Student: How can a small binder grip a site that mixes histidines, acidic groups and aromatic rings? The target is an N-acetylmuramoyl-L-alanine amidase family protein from Kurthia.

Target sequence: MKILFDYGHGGSDPGANYRGRKEADDVLRLGQAVAKRLRGAGVVVHETRTKNETLGLGARVKRDKADKYDYFVSFHRNAHSPEKARGAEVFTYPTASAKAKDLAVQLQNALIRVGFKDRGVKVANYYVLRNTRSPAVLIEAGFIDNSDDNRLFDEKFEVMVEGLAGCFVDLKVACGKS

Starting 77-residue minibinder: RKERRKKILKEIYEARKQLLKIAKKEDKEFFEKFKGVKSIEQMRAFVKEYKKIVYYKKMYYLLDELDELLSELEELE

Co-folded model of the target and the binder:
């Protein structure tokens, strides 16, 4: 199993920013922790970025197309208006494969088990979902502009890492037996 | 090349359409400013400015996509 992790924003683009908290930093930290757990389980994980650096949407897609991946996984945190919305959601492209849809459901369930409000698995016409060739999902790991979601993200961070990593380990066992 | 340029233009105008739809509901001040931005040149300037300002993720994603698509179009020219 070989996976490409994509950490939203970075460098000159902090992503959503709430009271000094930057989305680009949160998703880098979360994604690298999940990647570390997956590598320890024998999963090959490549990353579109490994530090706080500027990376455009086209470059993220080019990295997906440069190799053959079982999944492309983009990590984000949501924002709308301060303290108004909360919860986790996972997006696929409208014509996503069963492989991408199955992963999205498992990732969403793992986030709900952490304590995030269930906003569901949804479809979206996002650039990285439309233009990548690998089975693709985009995670919104709670709202960075919601204090309760930030508390969950911080206090349940290791539970979240274990839950998200477990989704891929379970899928690896199912694929490896065929 | 000509087919690729046509596809990028279609995606640019679809993203513009969706951004107007969301902004009409969520940010009327943005909507009033953006509805008059129609040409590629106008969109390049507007997107560079407003990507730094827009907070709502659904609108930001469309601005970020427009920025990428406009860059791709420029590379073909």
């Amino acid at each position: 199993m070989k996976i490409l992790f994509d950490y939203g924003h970075g460098g000159s683009d902090p992503g959503a920013n709430y009271r000094g908290r930057k989305e680009a930093d949160d998703v880098l930290r979360l994604g690298q922790a999940v990647a570390k757990r997956l590598r320890g389980a024998g999963v090959v994980v490549h990353e579109t970025r490994t530090k706080n650096e500027t990376l455009g949407l086209g470059a993220r897609v080019k990295r997906d197309k440069a190799d053959k991946y079982d999944y492309f996984v983009s990590f984000h945190r949501n924002a709308h208006s301060p303290e108004k919305a909360r919860g986790a959601e996972v997006f696929t492209y409208p014509t996503a494969s069963a492989k991408a849809k199955d992963l999205a459901v498992q990732l969403q369930n793992a986030l709900i088990r952490v304590g995030f409000k269930d906003r569901g698995v949804k479809v979206a016409n996002y650039y990285v979902l439309r233009n990548t060739r690998s089975p693709a999902v985009l995670i919104e790991a709670g709202f960075i502009d919601n204090s309760d979601d930030n508390r969950l993200f911080d206090e349940k961070f290791e539970v979240m890492v274990e839950g998200l990593a477990g989704c891929f380990v379970d899928l690896k066992v199912a694929c490896g037996k065929s | 090349r000509k087919e690729r340029r046509k596809k990028i233009l279609k995606e640019i105008y679809e993203a513009r359409k969706q951004l107007l739809k969301i902004a009409k509901k969520e940010d009327k001040e943005f909507f009033e400013k953006f509805k008059g931005v129609k040409s590629i040149e106008q969109m390049r300037a507007f997107v560079k400015e407003y990507k730094k300002i827009v907070y709502y993720k659904k609108m930001y994603y469309l601005l970020d996509e427009l920025d990428e698509l406009l860059s791709e179009l420029e590379e073909l020219e």

Tutor: It must fit those rings while satisfying the polar groups among them. All structures and binding outcomes here are computed, not measured.

Student: Binder Tyr56 rests on target His80, and binder Glu65 meets target Tyr127 and Arg130. Binder Lys57 pairs with target Glu23 and contacts His9 and residues 77 to 79. Does Y56M/K57Y/E65A reduce predicted binding?

Tutor: Yes, greatly, and no reliable pose emerges. Removing the charges behind both salt bridges may be responsible. The start remains the running best.

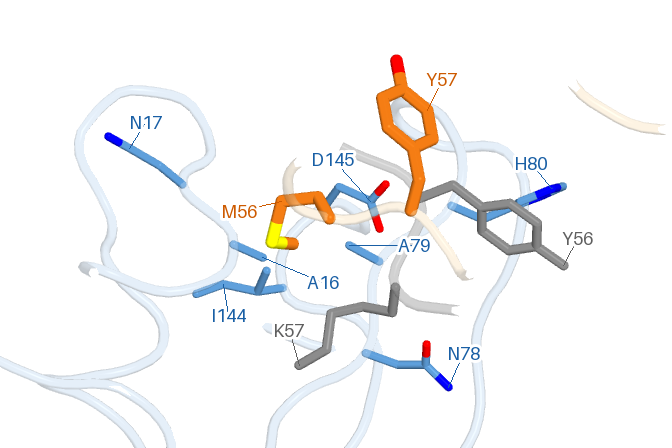
K57Y and Y56M overlaid on the earlier pose near target Asn78, Ala79 and His80, with old side chains gray, new ones orange and target residues blue. Only one of the repeated predictions is pictured each time, with dashes for its possible hydrogen bonds; some don't hold up in repeat predictions, and the text doesn't count them.

Student: Binder Glu11 and Glu65 pair with target Arg130, while binder Tyr61 hydrogen-bonds to target His76 and Glu140. Might E11D/Y61H/E65D be expected to bind more poorly?

Tutor: No, it should bind far better, and it becomes the running best. Both aspartates retain their salt bridges. His61 keeps the Glu140 bond and nestles against target His76, Tyr126 and Leu138, while binder Lys57 gains a salt bridge to Glu140. Shorter side chains may allow a closer fit, though no single substitution can take the credit.

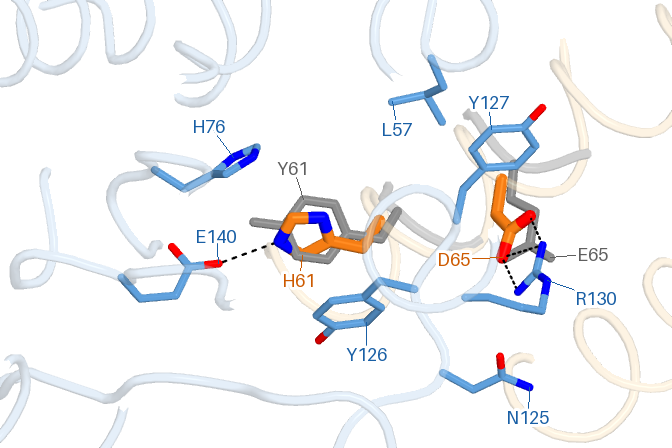
Y61H and E65D with target His76, Tyr126, Tyr127, Arg130 and Glu140.

Student: Binder Tyr55 lies against target residues 80 to 82 and bonds to Asp145. Binder Glu68 and Glu72 hydrogen-bond to the target's Gly58 backbone and Tyr127, respectively. Which way does predicted affinity move with Y55L/E68M/E72D?

Tutor: Sharply downward. Leu55 and Asp72 only graze the target, and Met68 touches target Leu57 and Tyr127 without bonding to Gly58. The lost hydrogen bonds plausibly contribute.

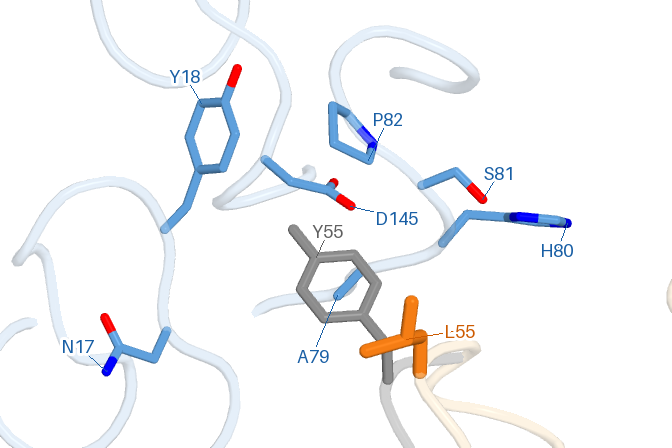
Y55L beside target Ala79, His80 and Asp145.

Student: Binder Tyr60 touches target His9 and bonds to Asp13. Is the running best improved by Y60N/D65N/E72D, which also alters the partners of target Arg130 and Tyr127?

Tutor: It appears not; predicted binding worsens greatly. Asp72 still bonds to Tyr127, but Asn60 makes no lasting contact. Neutral Asn65 trades the salt bridge for a bond to the target's Asn125 backbone, perhaps a poor exchange.

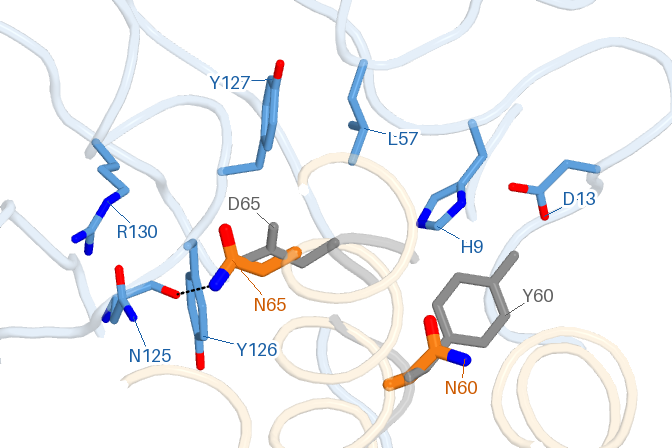
D65N and Y60N with target His9, Asp13, Asn125 and Arg130.

Student: Binder Glu14 brushes target Asn125, Tyr56 rests on target His80, and Glu72 bonds to target Tyr127. Does E14Y/Y56L/E72A reduce predicted binding?

Tutor: Yes, it does. Tyr14 settles against Asn125 and Leu56 still meets His80, but Ala72 no longer reaches Tyr127, which may be the cost.

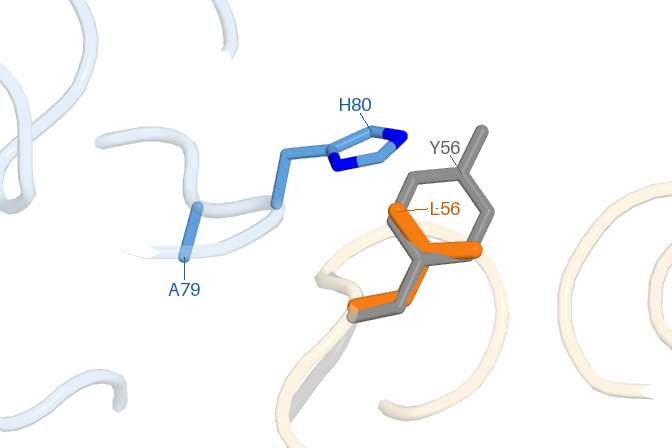
Y56L beside target Ala79 and His80.

Student: Binder Lys58 sits near the like-charged target Lys122. Tyr60 meets target His9 and Asp13, and Asp65 pairs with target Arg130. Might K58L/Y60N/D65E be expected to bind more poorly?

Tutor: Yes, much poorer binding is expected. Leu58 finds target Tyr126 and Glu65 keeps the salt bridge, but binder Asp11 stops packing against Arg130. Asn60 again lacks a partner, suggesting it is too short or polar here.

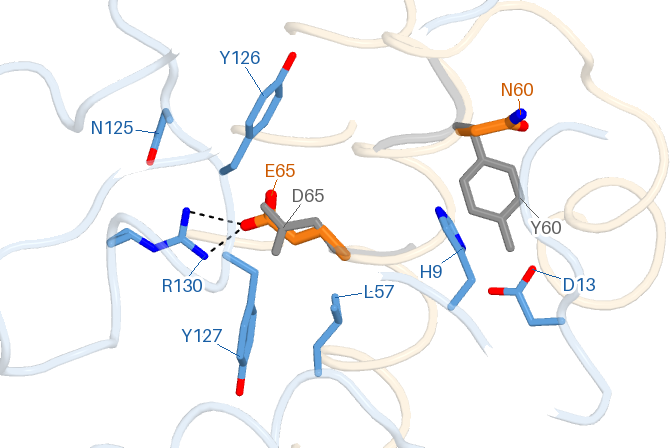
D65E and Y60N with target His9, Asp13, Tyr127 and Arg130.

Student: Binder Glu14 skims target Asn125, Lys58 neighbors target Lys122, and Glu68 bonds to target Gly58. Where does predicted affinity go with E14D/K58N/E68L?

Tutor: Steeply down. Asp14 still skims Asn125, and Asn58 gains hydrogen bonds to target Asn78 and Glu89. However, Leu68 cannot bond to Gly58, and binder Lys57 loses its salt bridge to target Glu140. Those losses may outweigh the gains.

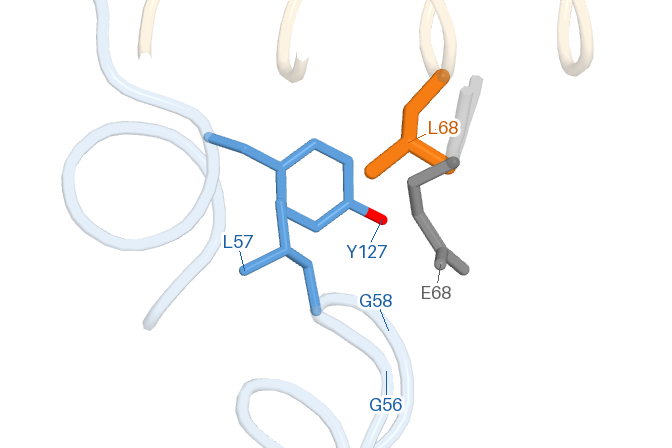
E68L with target Leu57, Gly58 and Tyr127.

Student: Is the binder improved by Y56S/K58Q/D65E, at the positions facing target His80, Lys122 and Arg130?

Tutor: It appears not; predicted binding is far weaker. Ser56 still touches His80, Gln58 grazes target Tyr126, and Glu65 keeps the salt bridge. Binder Asp11 again loses its packing on Arg130, so glutamate may crowd that spot, although both designs with D65E also replace Lys58.

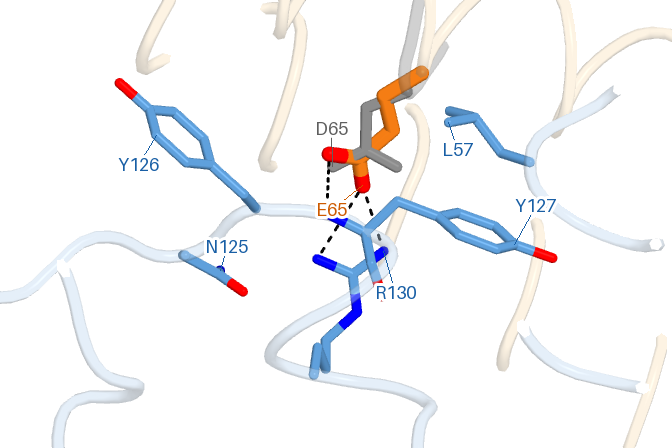
D65E with target Tyr127 and Arg130.

Student: Binder Asp11 pairs with target Arg130, while Glu68 and Glu72 bond to target Gly58 and Tyr127. Does D11M/E68D/E72I reduce predicted binding?

Tutor: Yes, severely, leaving no trustworthy pose. Methionine and isoleucine cannot replace those polar interactions, and aspartate may be too short for Gly58, but that is inference from chemistry alone.

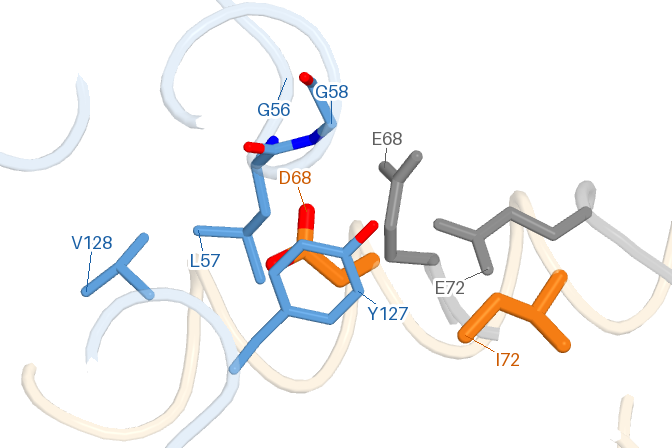
E68D and E72I overlaid on the earlier pose near target Leu57, Gly58 and Tyr127.

Student: Binder Gln42 has no regular partner, Tyr55 lies by target His80 and Asp145, and Glu68 bonds to target Gly58. Might Q42E/Y55K/E68Q be expected to bind more poorly?

Tutor: No, it should bind better, and it is the new running best. Glu42 stays clear of the target and Lys55 only brushes it, so the tyrosine seems dispensable. Gln68 keeps the Gly58 bond, suggesting that reach and polarity matter there more than charge. Binder Asp65 adds contacts with target Tyr126 and the Tyr127 backbone, but the source of the gain is unclear.

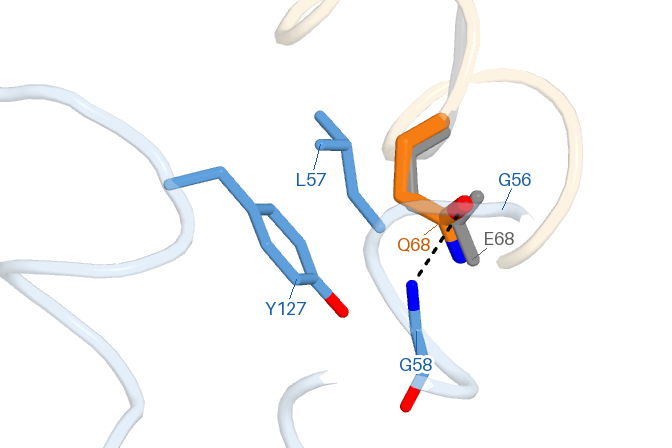
E68Q with target Leu57, Gly58 and Tyr127.

Student: Binder Lys55 skims target Ala79, Tyr60 bonds to target Asp13, and Asp64 touches target Leu57 close to that same acid. Which way does predicted affinity move with K55L/Y60L/D64A?

Tutor: Downward. Leu55 meets Ala79, Leu60 meets target Gly15, and Ala64 scarcely reaches Leu57. Any relief of charge repulsion apparently fails to offset the other changes.

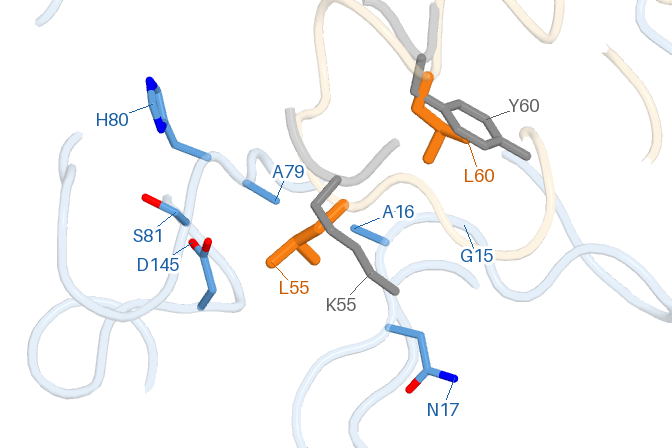
K55L and Y60L with target Gly15, Ala16, Ala79 and His80.

Student: Binder Ile22 makes no steady contact, Tyr56 rests on target His80, and Tyr60 meets target His9 and Asp13. Is the binder improved by I22V/Y56I/Y60M?

Tutor: It appears so: predicted binding strengthens, making this the running best. Val22 stays off the target, Ile56 keeps the His80 contact, and Met60 lies across target Gly15 and Ala16. A flexible nonpolar chain may suit those small residues, and the Asp13 bond seems unnecessary, though the substitutions share the credit.

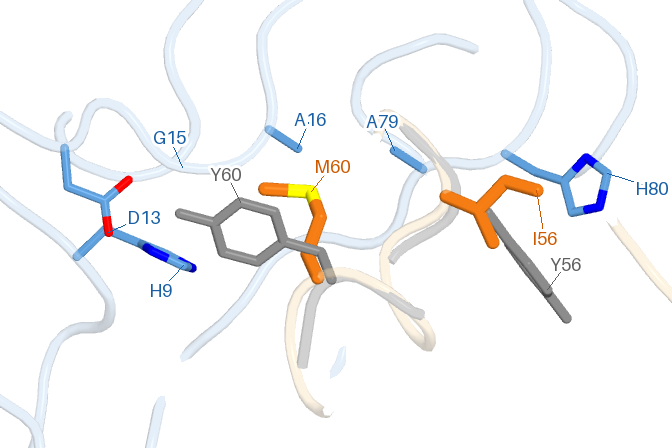
Y60M and Y56I with target Gly15, Ala16 and His80.

Student: Binder Lys58 now grazes target Tyr126, His61 bonds to target Glu140, and Leu69 touches target Tyr127. Does K58E/H61F/L69I reduce predicted binding?

Tutor: Yes. Glu58 and Ile69 keep similar contacts, and Phe61 fills the pocket but cannot hydrogen-bond to Glu140. Binder Asp11 also loses target Arg130. Either loss could matter.

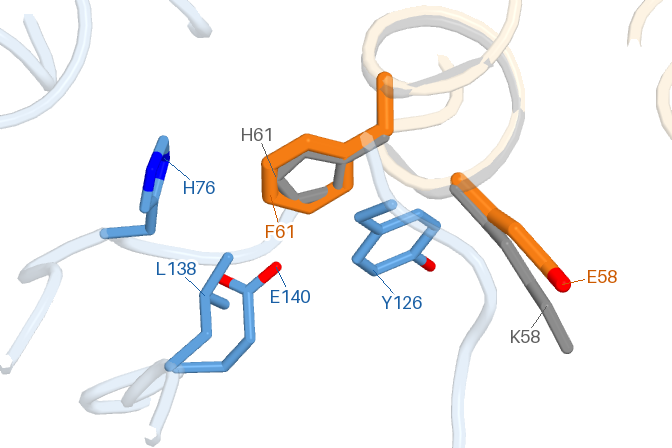
H61F and K58E with target His76, Tyr126, Leu138 and Glu140.

Student: Binder Glu26, His61 and Gln68 bond to target His80, Glu140 and Gly58, respectively. Might E26S/H61L/Q68L be expected to bind more poorly?

Tutor: Yes, far more poorly. Ser26 preserves its bond, but the leucines lose theirs, and Leu61 touches only target Tyr126. Nonpolar bulk seems insufficient at these spots.

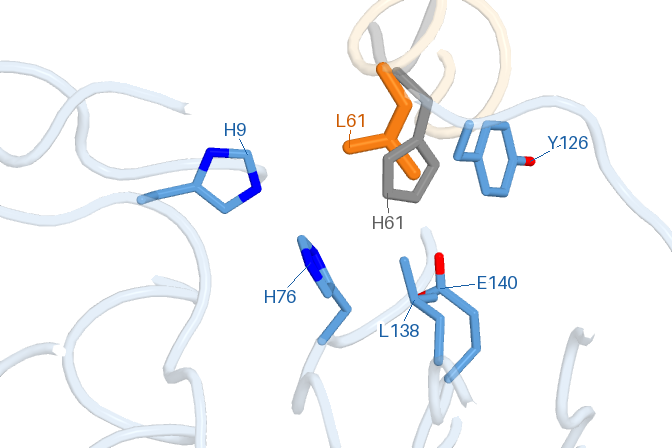
H61L with target His76, Tyr126, Leu138 and Glu140.

Student: Binder Lys55 brushes target His80, Lys57 bridges target Glu23 and Glu140, and Asp64 lies near target Asp13. Where does predicted affinity go with K55P/K57R/D64Q?

Tutor: Far down. Arg57 keeps both salt bridges, while Pro55 and Gln64 make only glancing contact. Binder Glu26 loses target His80, and Met60 loses target Ala16. Bulkier arginine or rigid proline might shift the fit, but the contacts cannot settle which.

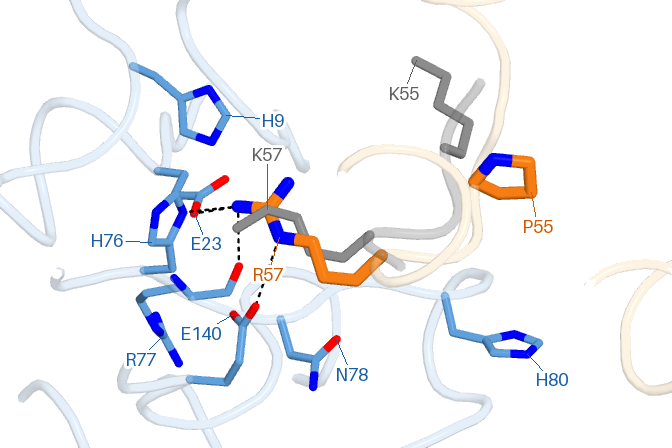
K57R and K55P with target Glu23, His76, His80 and Glu140.

Student: Binder Lys55 skims target His80, while His61 and Gln68 bond to target Glu140 and Gly58. Is the binder improved by K55F/H61Y/Q68T?

Tutor: It appears not; predicted binding drops sharply. Phe55 lies against target His80, Ser81 and Asp145, and Tyr61 bonds to target His76 and Glu140. Yet Thr68 misses Gly58, and binder Met60 loses target Ala16. The short threonine or the larger ring at 61 may be responsible.

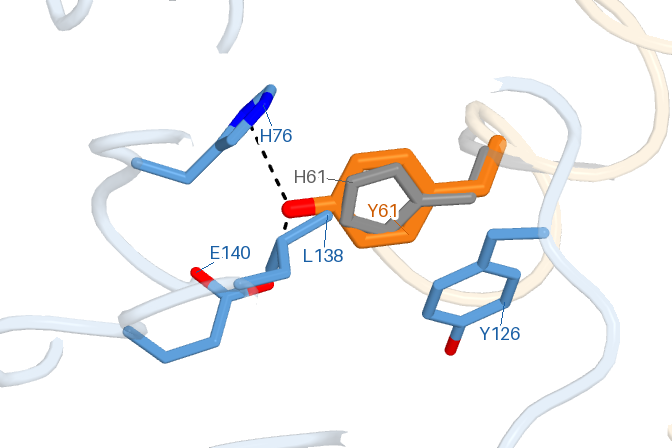
H61Y with target His76, Tyr126, Leu138 and Glu140.

Student: Which design is best overall?

Tutor: The one carrying E11D/I22V/Q42E/Y55K/Y56I/Y60M/Y61H/E65D/E68Q. It has a confidently modelled interface and is predicted to bind far better than the start.

Final sequence: RKERRKKILKDIYEARKQLLKVAKKEDKEFFEKFKGVKSIEEMRAFVKEYKKIVKIKKMMHLLDDLDQLLSELEELE

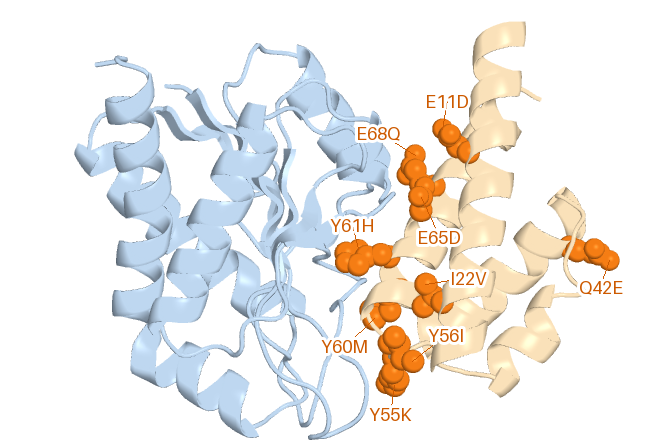
The final complex, with the target pale blue, the binder pale orange and side chains that differ from the start as orange spheres.

Student: So what does this target want from a binder?

Tutor: The predictions favor lysine at binder position 57, between target Glu23 and Glu140, and histidine at 61, a compact ring that also bonds to Glu140. They favor aspartates at 11 and 65 for target Arg130, glutamine at 68 for the target's Gly58 backbone, and glutamate at 72 for target Tyr127. Nonpolar side chains suit the flanks, with isoleucine at 56 on target His80 and methionine at 60 over target Gly15 and Ala16.

They argue against asparagine at 60, purely nonpolar groups at 61, short or nonpolar side chains at 68 and 72, and neutralizing or lengthening Asp65. Since the substitutions always come in groups, each preference remains an inference.